The binder covers a patch of the U6 snRNA-associated Sm-like protein LSm5 made up of an exposed strand edge, the largely hydrophobic sheet face beside it and a neighboring helix.

Target sequence: MATPSTAVNPSTLLPLELIDKCIGSKLWIVMKGNKELVGTLLGFDDYVNIVLEDVIEYETTTEGKRITRLDQILLNGTHIAMLIPGGEGPEQENLKISKKNTTSPNETD

Starting minibinder, 81 residues: SDDDDVEALIDLLKFLKKLRKLIKKYDKLLKKSKNPAKVMRKAIKRTRKVAKGHKFNAIPLFVFEGPGEPYNLRYIVYPKQ

This is the structural model for those sequences.
């Protein structure tokens, strides 16, 4: 009689519920192209269009890394490849990996 | 703890590379398929298999730009707990 309590399935989460829990928190966004962004999630809609604030945009080119700071942006969900909640982004990863290769310091002023 | 952080970041980068390959593969299949639901189920199954070897999970999202356009595979990536 009392077996229903063991039927709770914690793995059945809706994808938008996971994004909703990230409102107010940092996201690392990997775009379909050569761009990545880190910013604070302000909101999103059912099409995974996303509003971020305090954004750092990273673009890797053959001529080097380009870093741009933006106040607030709207991202179209179809241009996003991956969302990484709580991620620090490529700058953090480059710093940790670069320490072993004695690469140049961050060029950002 | 710093060594654990670097190891996790390296694993994450490897995982993201694999997910990009899945996105390319299944976006192409979704574009051609007369039965996109079947392709989506295969993508979900393949994603779970790929995630087994990593410290991260990925939740597939299927997004389209409007009526008559094919669905596209995207991911939410988060650490395993």
């Amino acid at each position: 009689m009392a077996t229903p309590s063991t039927a709770v399935n914690p793995s059945t989460l809706l994808p938008l519920e996971l994004i909703d829990k990230c409102i107010g928190s940092k996201l690392w966004i990997v775009m379909k192209g050569n761009k990545e962004l880190v910013g604070t999630l302000l909101g999103f809609d059912d099409y995974v269009n996303i509003v971020l604030e305090d954004v750092i945009e990273y673009e890797t080119t053959t001529e080097g890394k380009r870093i741009t700071r933006l106040d607030q942006i709207l991202l179209n969900g179809t241009h996003i490849a991956m969302l990484i909640p709580g991620g620090e982004g490529p700058e953090q990863e480059n710093l940790k990996i670069s320490k072993k290769n004695t690469t140049s310091p961050n060029e950002t002023d | 703890s710093d060594d654990d952080d670097v190891e996790a970041l390296i694993d994450l980068l490897k995982f993201l590379k694999k997910l990009r390959k899945l996105i390319k593969k299944y976006d192409k299949l979704l574009k051609k398929s007369k039965n996109p639901a079947k392709v989506m189920r295969k993508a979900i199954k393949r994603t779970r298999k790929v995630a087994k070897g990593h410290k991260f999970n990925a939740i597939p999202l299927f997004v389209f730009e409007g009526p008559g356009e094919p669905y596209n595979l995207r991911y939410i990536v988060y650490p395993k707990q």

All structures and binding changes here are computational predictions, not observations. Each design is compared with the working design, the best so far, and substitutions always refer to the binder.

Q: In the binder's first helix, Leu13 grazes target Ile97, and Arg20 hydrogen-bonds to the backbone of target Met31 and Lys32. What do Leu13Val and Arg20Val do?

A: Predicted binding is reduced, and no reliable complex emerges. Valine favors helices poorly, so introducing two may unsettle this one.

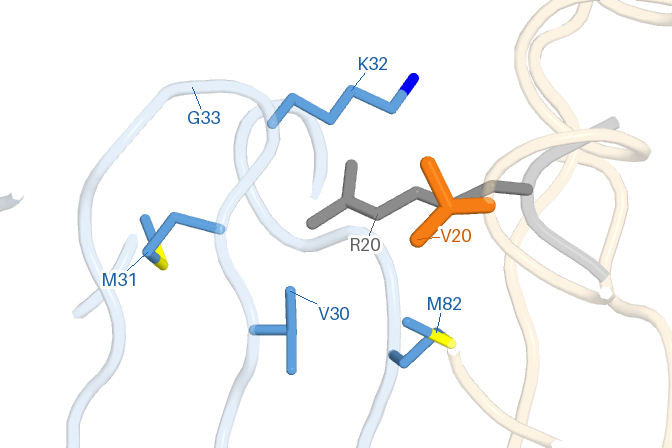
Arg20Val, with the old side chain gray, the new one orange and target Met31, Lys32 and Met82 blue. Throughout, dashed lines are the polar contacts of just the one model drawn; only those that persist from model to model count as bonds in the text.

Q: Binder loop residue Glu65 hydrogen-bonds to target Thr78, while Ile76, on the second strand, rests against target Pro15, Ile19 and Pro85. How do Glu65Lys and Ile76Lys fare?

A: The design comes out far behind in the prediction, with no dependable placement. Charge in a hydrophobic pocket is a likely cost, though either substitution could contribute.

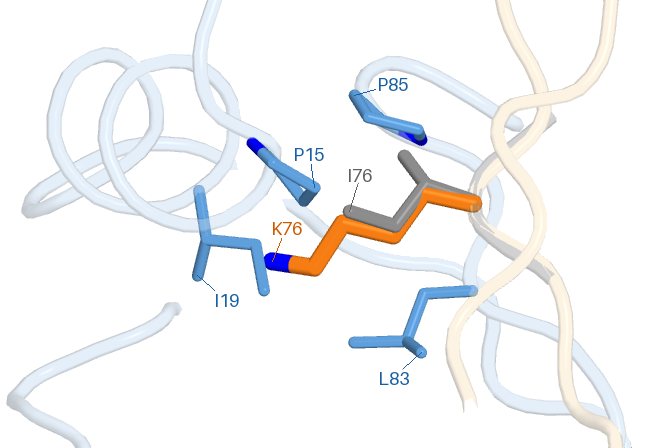
Ile76Lys laid onto the earlier pose, with target Pro15, Ile19 and Pro85.

Q: Ile59, on the binder's first strand, touches target Pro15. What follows from Ile59Trp?

A: Predicted binding is essentially unchanged, so isoleucine stays. Tryptophan also reaches target Leu14, apparently to little benefit.

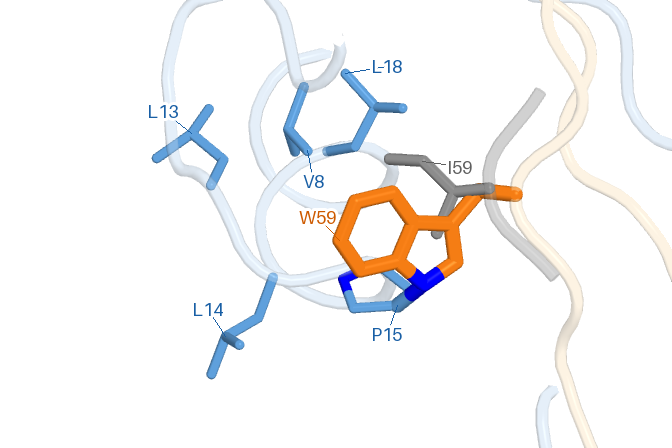
Ile59Trp beside target Leu14 and Pro15.

Q: Binder Arg20 bonds to the target backbone, and first-strand Val63 brushes target Tyr47. What about Arg20Ile with Val63Ala?

A: The pair comes out about level in the prediction and is dropped. Ile20 leans on target Met82, perhaps offsetting the lost hydrogen bonds, while Ala63 makes no lasting contact.

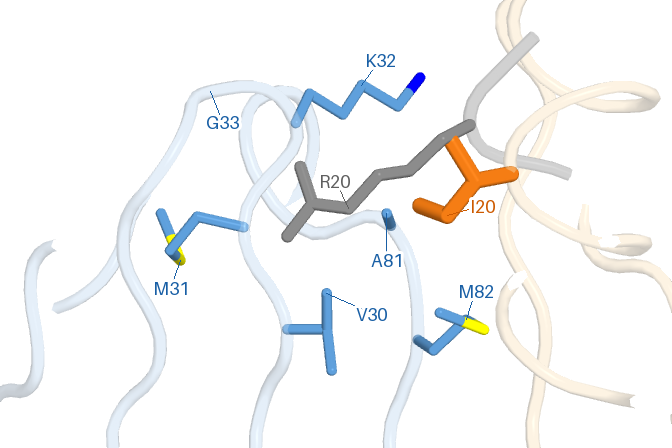
Arg20Ile near target Met31, Lys32 and Met82.

Q: What if Arg20Thr removes those same backbone bonds, alongside Asp5Gln at a helix position with no steady target partner?

A: Predicted binding barely moves, and the starting design stays. Gln5 remains free and Thr20 only skims target Met82, suggesting that arginine's bonds are dispensable in this setting.

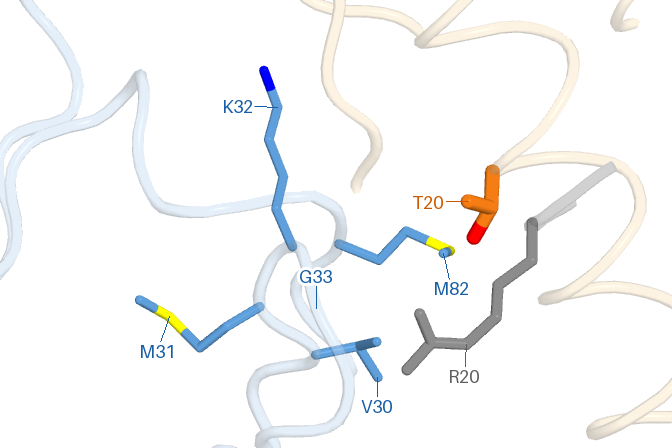
Arg20Thr near target Met31, Lys32 and Met82.

Q: Leu9, in the binder's first helix, lies against target Glu93 and Lys96. What does Leu9Lys do?

A: It is predicted to bind better and enters the working design. Lys9 lightly touches target Gln92, and binder Val77 gains contact with target Ile84. Lysine may suit this polar stretch better than leucine, though its sparse contacts explain little.

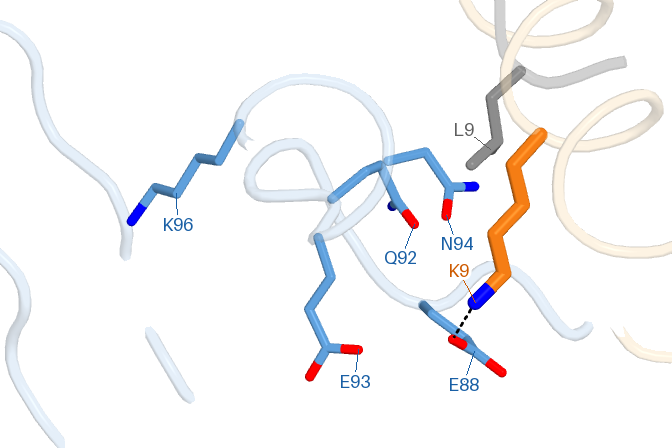
Leu9Lys with target Gln92, Glu93 and Lys96.

Q: Binder helix residue Leu16 sits on target Trp28, Met82 and Ile84, and binder Ile76 among target Pro15, Ile19, Leu83 and Pro85. How do Leu16Phe and Ile76Trp compare?

A: They come out behind in the prediction. Phe16 adds target Val30, while Trp76 trades target Pro15 for Leu18 and Cys22. The binder shifts and loses other strand contacts, possibly to accommodate the bulk.

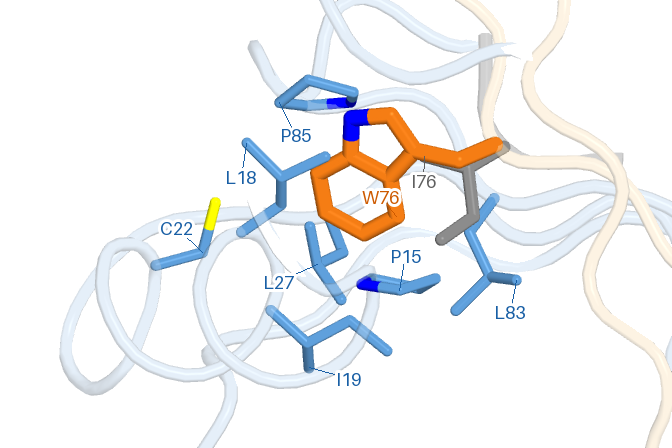
Ile76Trp among target Pro15, Leu18, Ile19 and Cys22.

Q: Binder helix residue Leu12 touches target Trp28, while second-strand Val77 pairs backbones with target Leu83 and touches Ile84. What comes of Leu12Phe and Val77Tyr?

A: Predicted binding is sharply reduced, with no convincing pose. A large ring at binder position 77 may disrupt strand pairing, although this design cannot separate the substitutions.

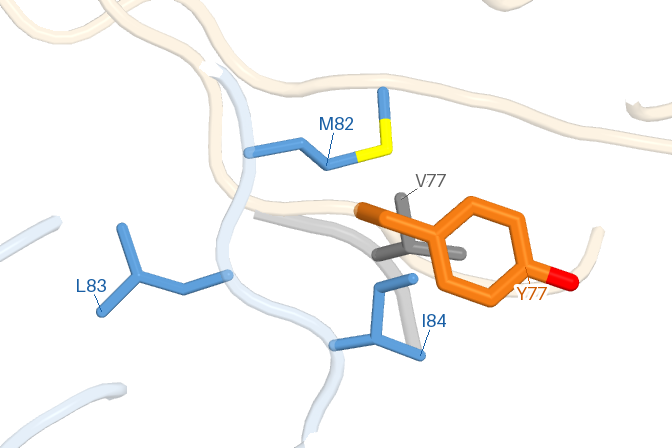
Val77Tyr beside target Met82, Leu83 and Ile84.

Q: Binder helix residue Ile23 meets target Ala81. Binder Tyr75 pairs backbones with target Ala81 and Leu83 and covers Met82. What happens with Ile23Ala and Tyr75Arg?

A: The design is predicted to bind far worse and cannot be placed reliably. Losing hydrophobic cover around the paired strands is a plausible cause.

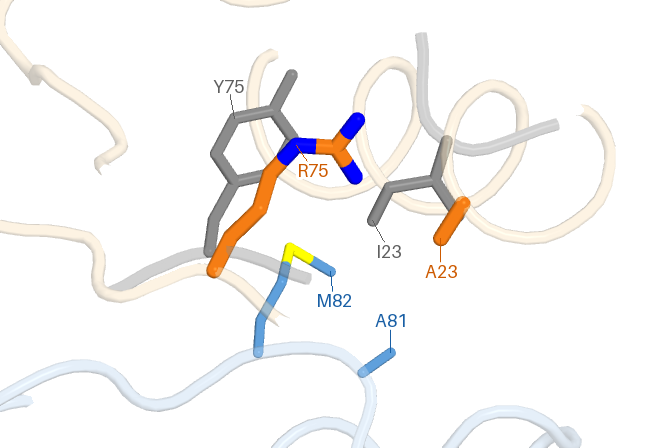
Tyr75Arg and Ile23Ala with target Ala81 and Met82.

Q: What does Leu16Ile do alone, where the binder's leucine meets target Trp28, Met82 and Ile84?

A: Predicted binding stays about the same, and leucine remains. The similarly sized isoleucine keeps those partners, and a salt bridge appears between binder Arg20 and target Glu36 without evident benefit.

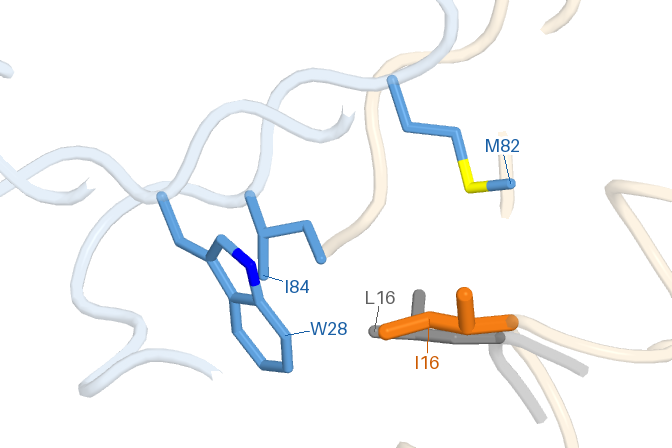
Leu16Ile against target Trp28, Met82 and Ile84.

Q: How about Val77Trp, where the binder's valine pairs with target Leu83 and touches Ile84?

A: This comes out far behind in the prediction, leaving no trustworthy pose. As the sole substitution, it suggests that this strand position lacks room for a large ring.

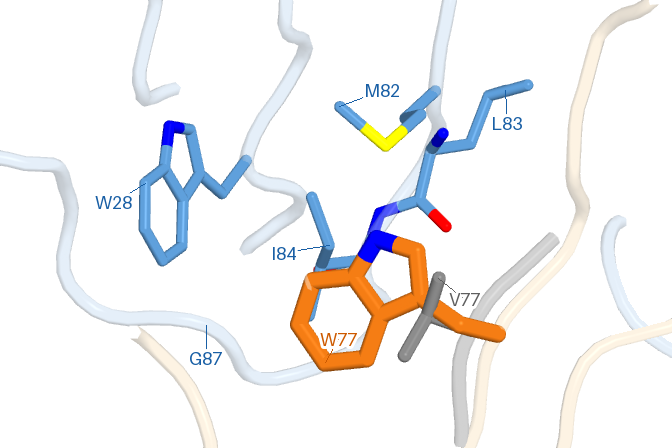
Val77Trp laid onto the earlier pose, with target Trp28, Leu83 and Ile84.

Q: Binder Lys9 grazes target Gln92, while binder Leu12 and Ile59 meet target Trp28 and Pro15, respectively. What do Lys9Gln, Leu12Phe and Ile59Trp do together?

A: They reduce predicted binding. Gln9 has no steady partner, Phe12 adds target Ile84, and Trp59 adds target Leu14 and Leu18. The binder shifts and its Leu16 loses target Trp28, so the added contacts may come at the expense of fit.

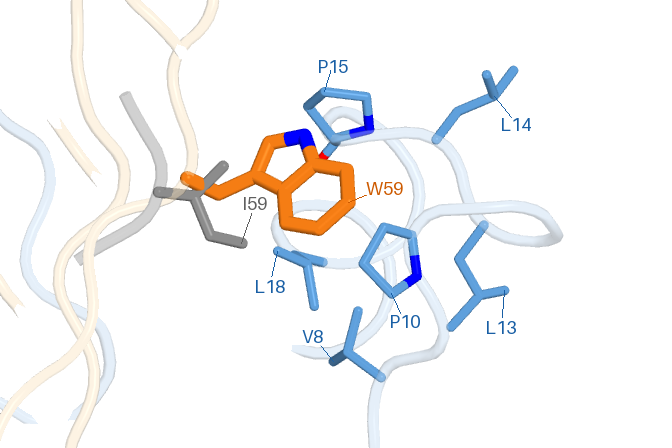
Ile59Trp with target Leu14, Pro15 and Leu18.

Q: Binder helix residue Leu19 touches target Met82, binder Ile76 fills the pocket by target Pro15, and binder Val77 pairs with target Leu83. What about Leu19Val, Ile76Tyr and Val77Ile?

A: The combination is predicted to bind worse. Val19 keeps its partner and Ile77 preserves the pairing. Tyr76 hydrogen-bonds to the backbone of target Leu18 but loses Pro15 and Leu83, hinting that a ring fits this pocket poorly.

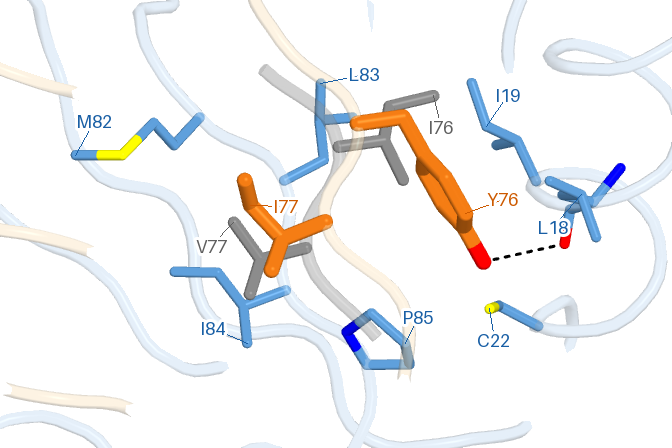
Ile76Tyr and Val77Ile with target Leu18, Ile19, Leu83 and Ile84.

Q: Binder Leu16 rests on the target sheet, binder Val63 now lacks a steady contact, and second-strand Tyr78 touches target Leu18. How do Leu16Ile, Val63His and Tyr78Ile fare?

A: Predicted binding is greatly improved, and all three join the working design. Ile16 keeps the sheet contacts, His63 meets target Tyr47, and Ile78 settles on target Pro85. Binder Arg20 bridges to target Glu36, and binder Ile76 gains target Leu18. Since Leu16Ile alone is neutral, the gain probably involves one or both strand substitutions.

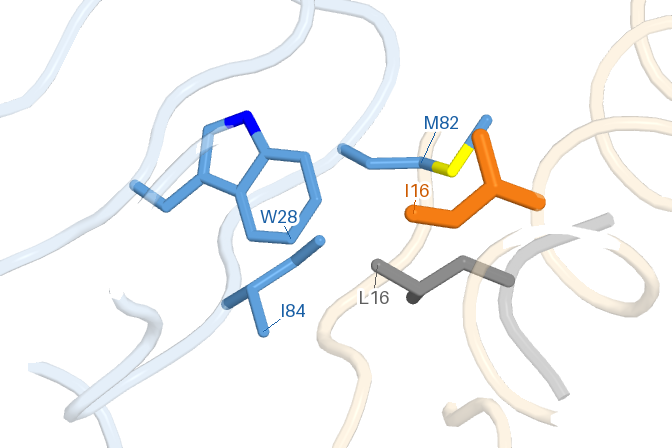
Leu16Ile with target Trp28, Met82 and Ile84.

Q: Binder Lys9 now touches target Trp28 and bonds to the Gly89 backbone. Binder Arg20 engages target Glu36 and the Met31 and Gly33 backbones, and binder His63 meets target Tyr47. What follows from Lys9Leu, Arg20Lys and His63Phe?

A: The design falls far behind in the prediction. Leu9 returns to target Glu93 and Lys96, Lys20 keeps the salt bridge and touches target Met82, and Phe63 adds target Thr78. The binder shifts, and its Leu12 leaves target Trp28. The lost hydrogen bonds and tryptophan cover may both matter.

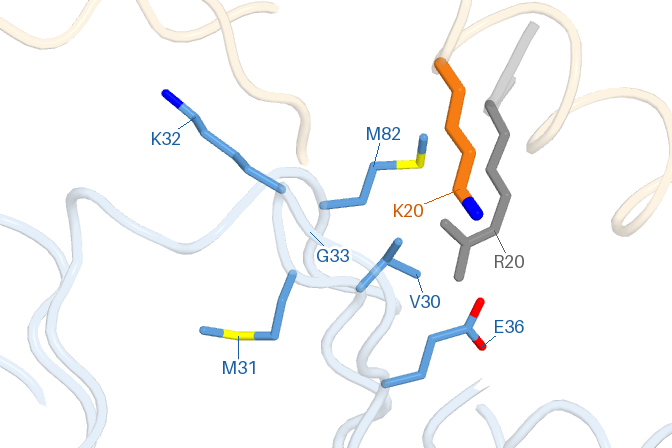
Arg20Lys near target Met31, Gly33, Glu36 and Met82.

Q: Binder loop residue Phe64 has no steady partner. Second-strand Arg74 bonds to the backbones of target Tyr47 and Gly77 and touches Val48, Ile80 and Ala81. What do Phe64Arg and Arg74Thr do?

A: They come out far ahead in the prediction, and both are carried forward. Arg64 only brushes target Tyr47, while Thr74 nestles against target Ile80 and hydrogen-bonds to its backbone. The binder shifts, its first strand gaining contacts with target Pro15, Val48 and Gly77. Shorter threonine may allow closer seating, though neither substitution is tested alone.

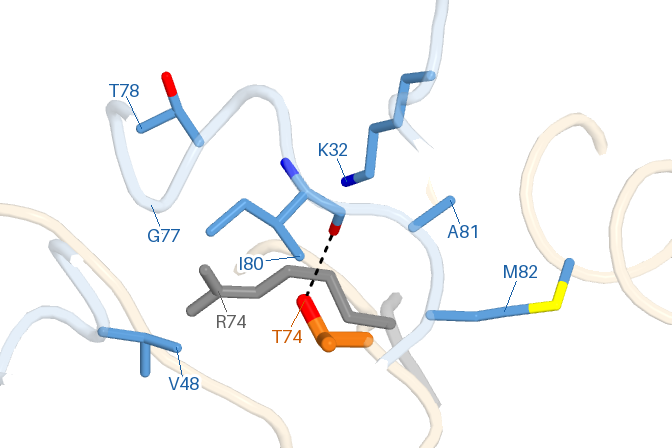
Arg74Thr with target Val48, Gly77, Ile80 and Ala81.

Q: Leu61, on the binder's first strand, touches target Pro15 and Val48. What is the effect of Leu61Phe?

A: Predicted binding is about unchanged, so leucine stays. Phe61 adds target Leu16, but binder His63 loses a hydrogen bond to the backbone of target Tyr47, perhaps an even trade.

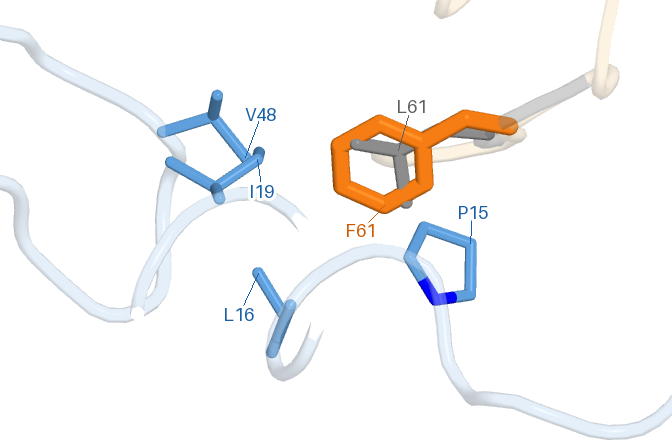
Leu61Phe with target Pro15, Leu16 and Val48.

The best design overall carries Leu9Lys, Leu16Ile, Val63His, Phe64Arg, Arg74Thr and Tyr78Ile, and is predicted to bind far better than the start, with a confidently modelled interface.

Its sequence: SDDDDVEAKIDLLKFIKKLRKLIKKYDKLLKKSKNPAKVMRKAIKRTRKVAKGHKFNAIPLFHREGPGEPYNLTYIVIPKQ

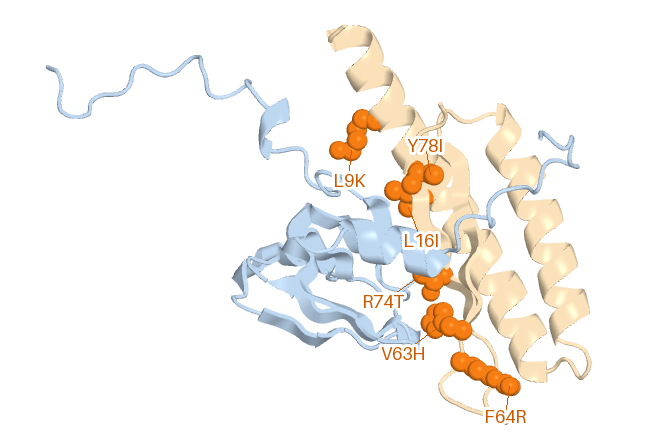
The whole final complex, with the target pale blue, the binder pale orange and side chains that differ from the start as orange spheres.

The predictions favor a binder strand whose Tyr75 and Val77 pair with the backbone of target Ala81 and Leu83. Compact, branched side chains suit it: threonine at 74, valine at 77, and isoleucine at 76 and 78. On the binder's helix, aliphatic residues at 12, 16, 19 and 23 cover the sheet around target Trp28 and Met82. Around this core, the favored binder has Lys9, Arg20 and His63 hydrogen-bonding to the target backbone, though only Lys9 shows a benefit in isolation.

The predictions disfavor large rings at binder position 77 and, on evidence from combined substitutions, charge or aromatic bulk at 76 and loss of hydrophobic side chains at 23 and 75. Larger rings at 59 or 61 add contacts without improving predicted binding.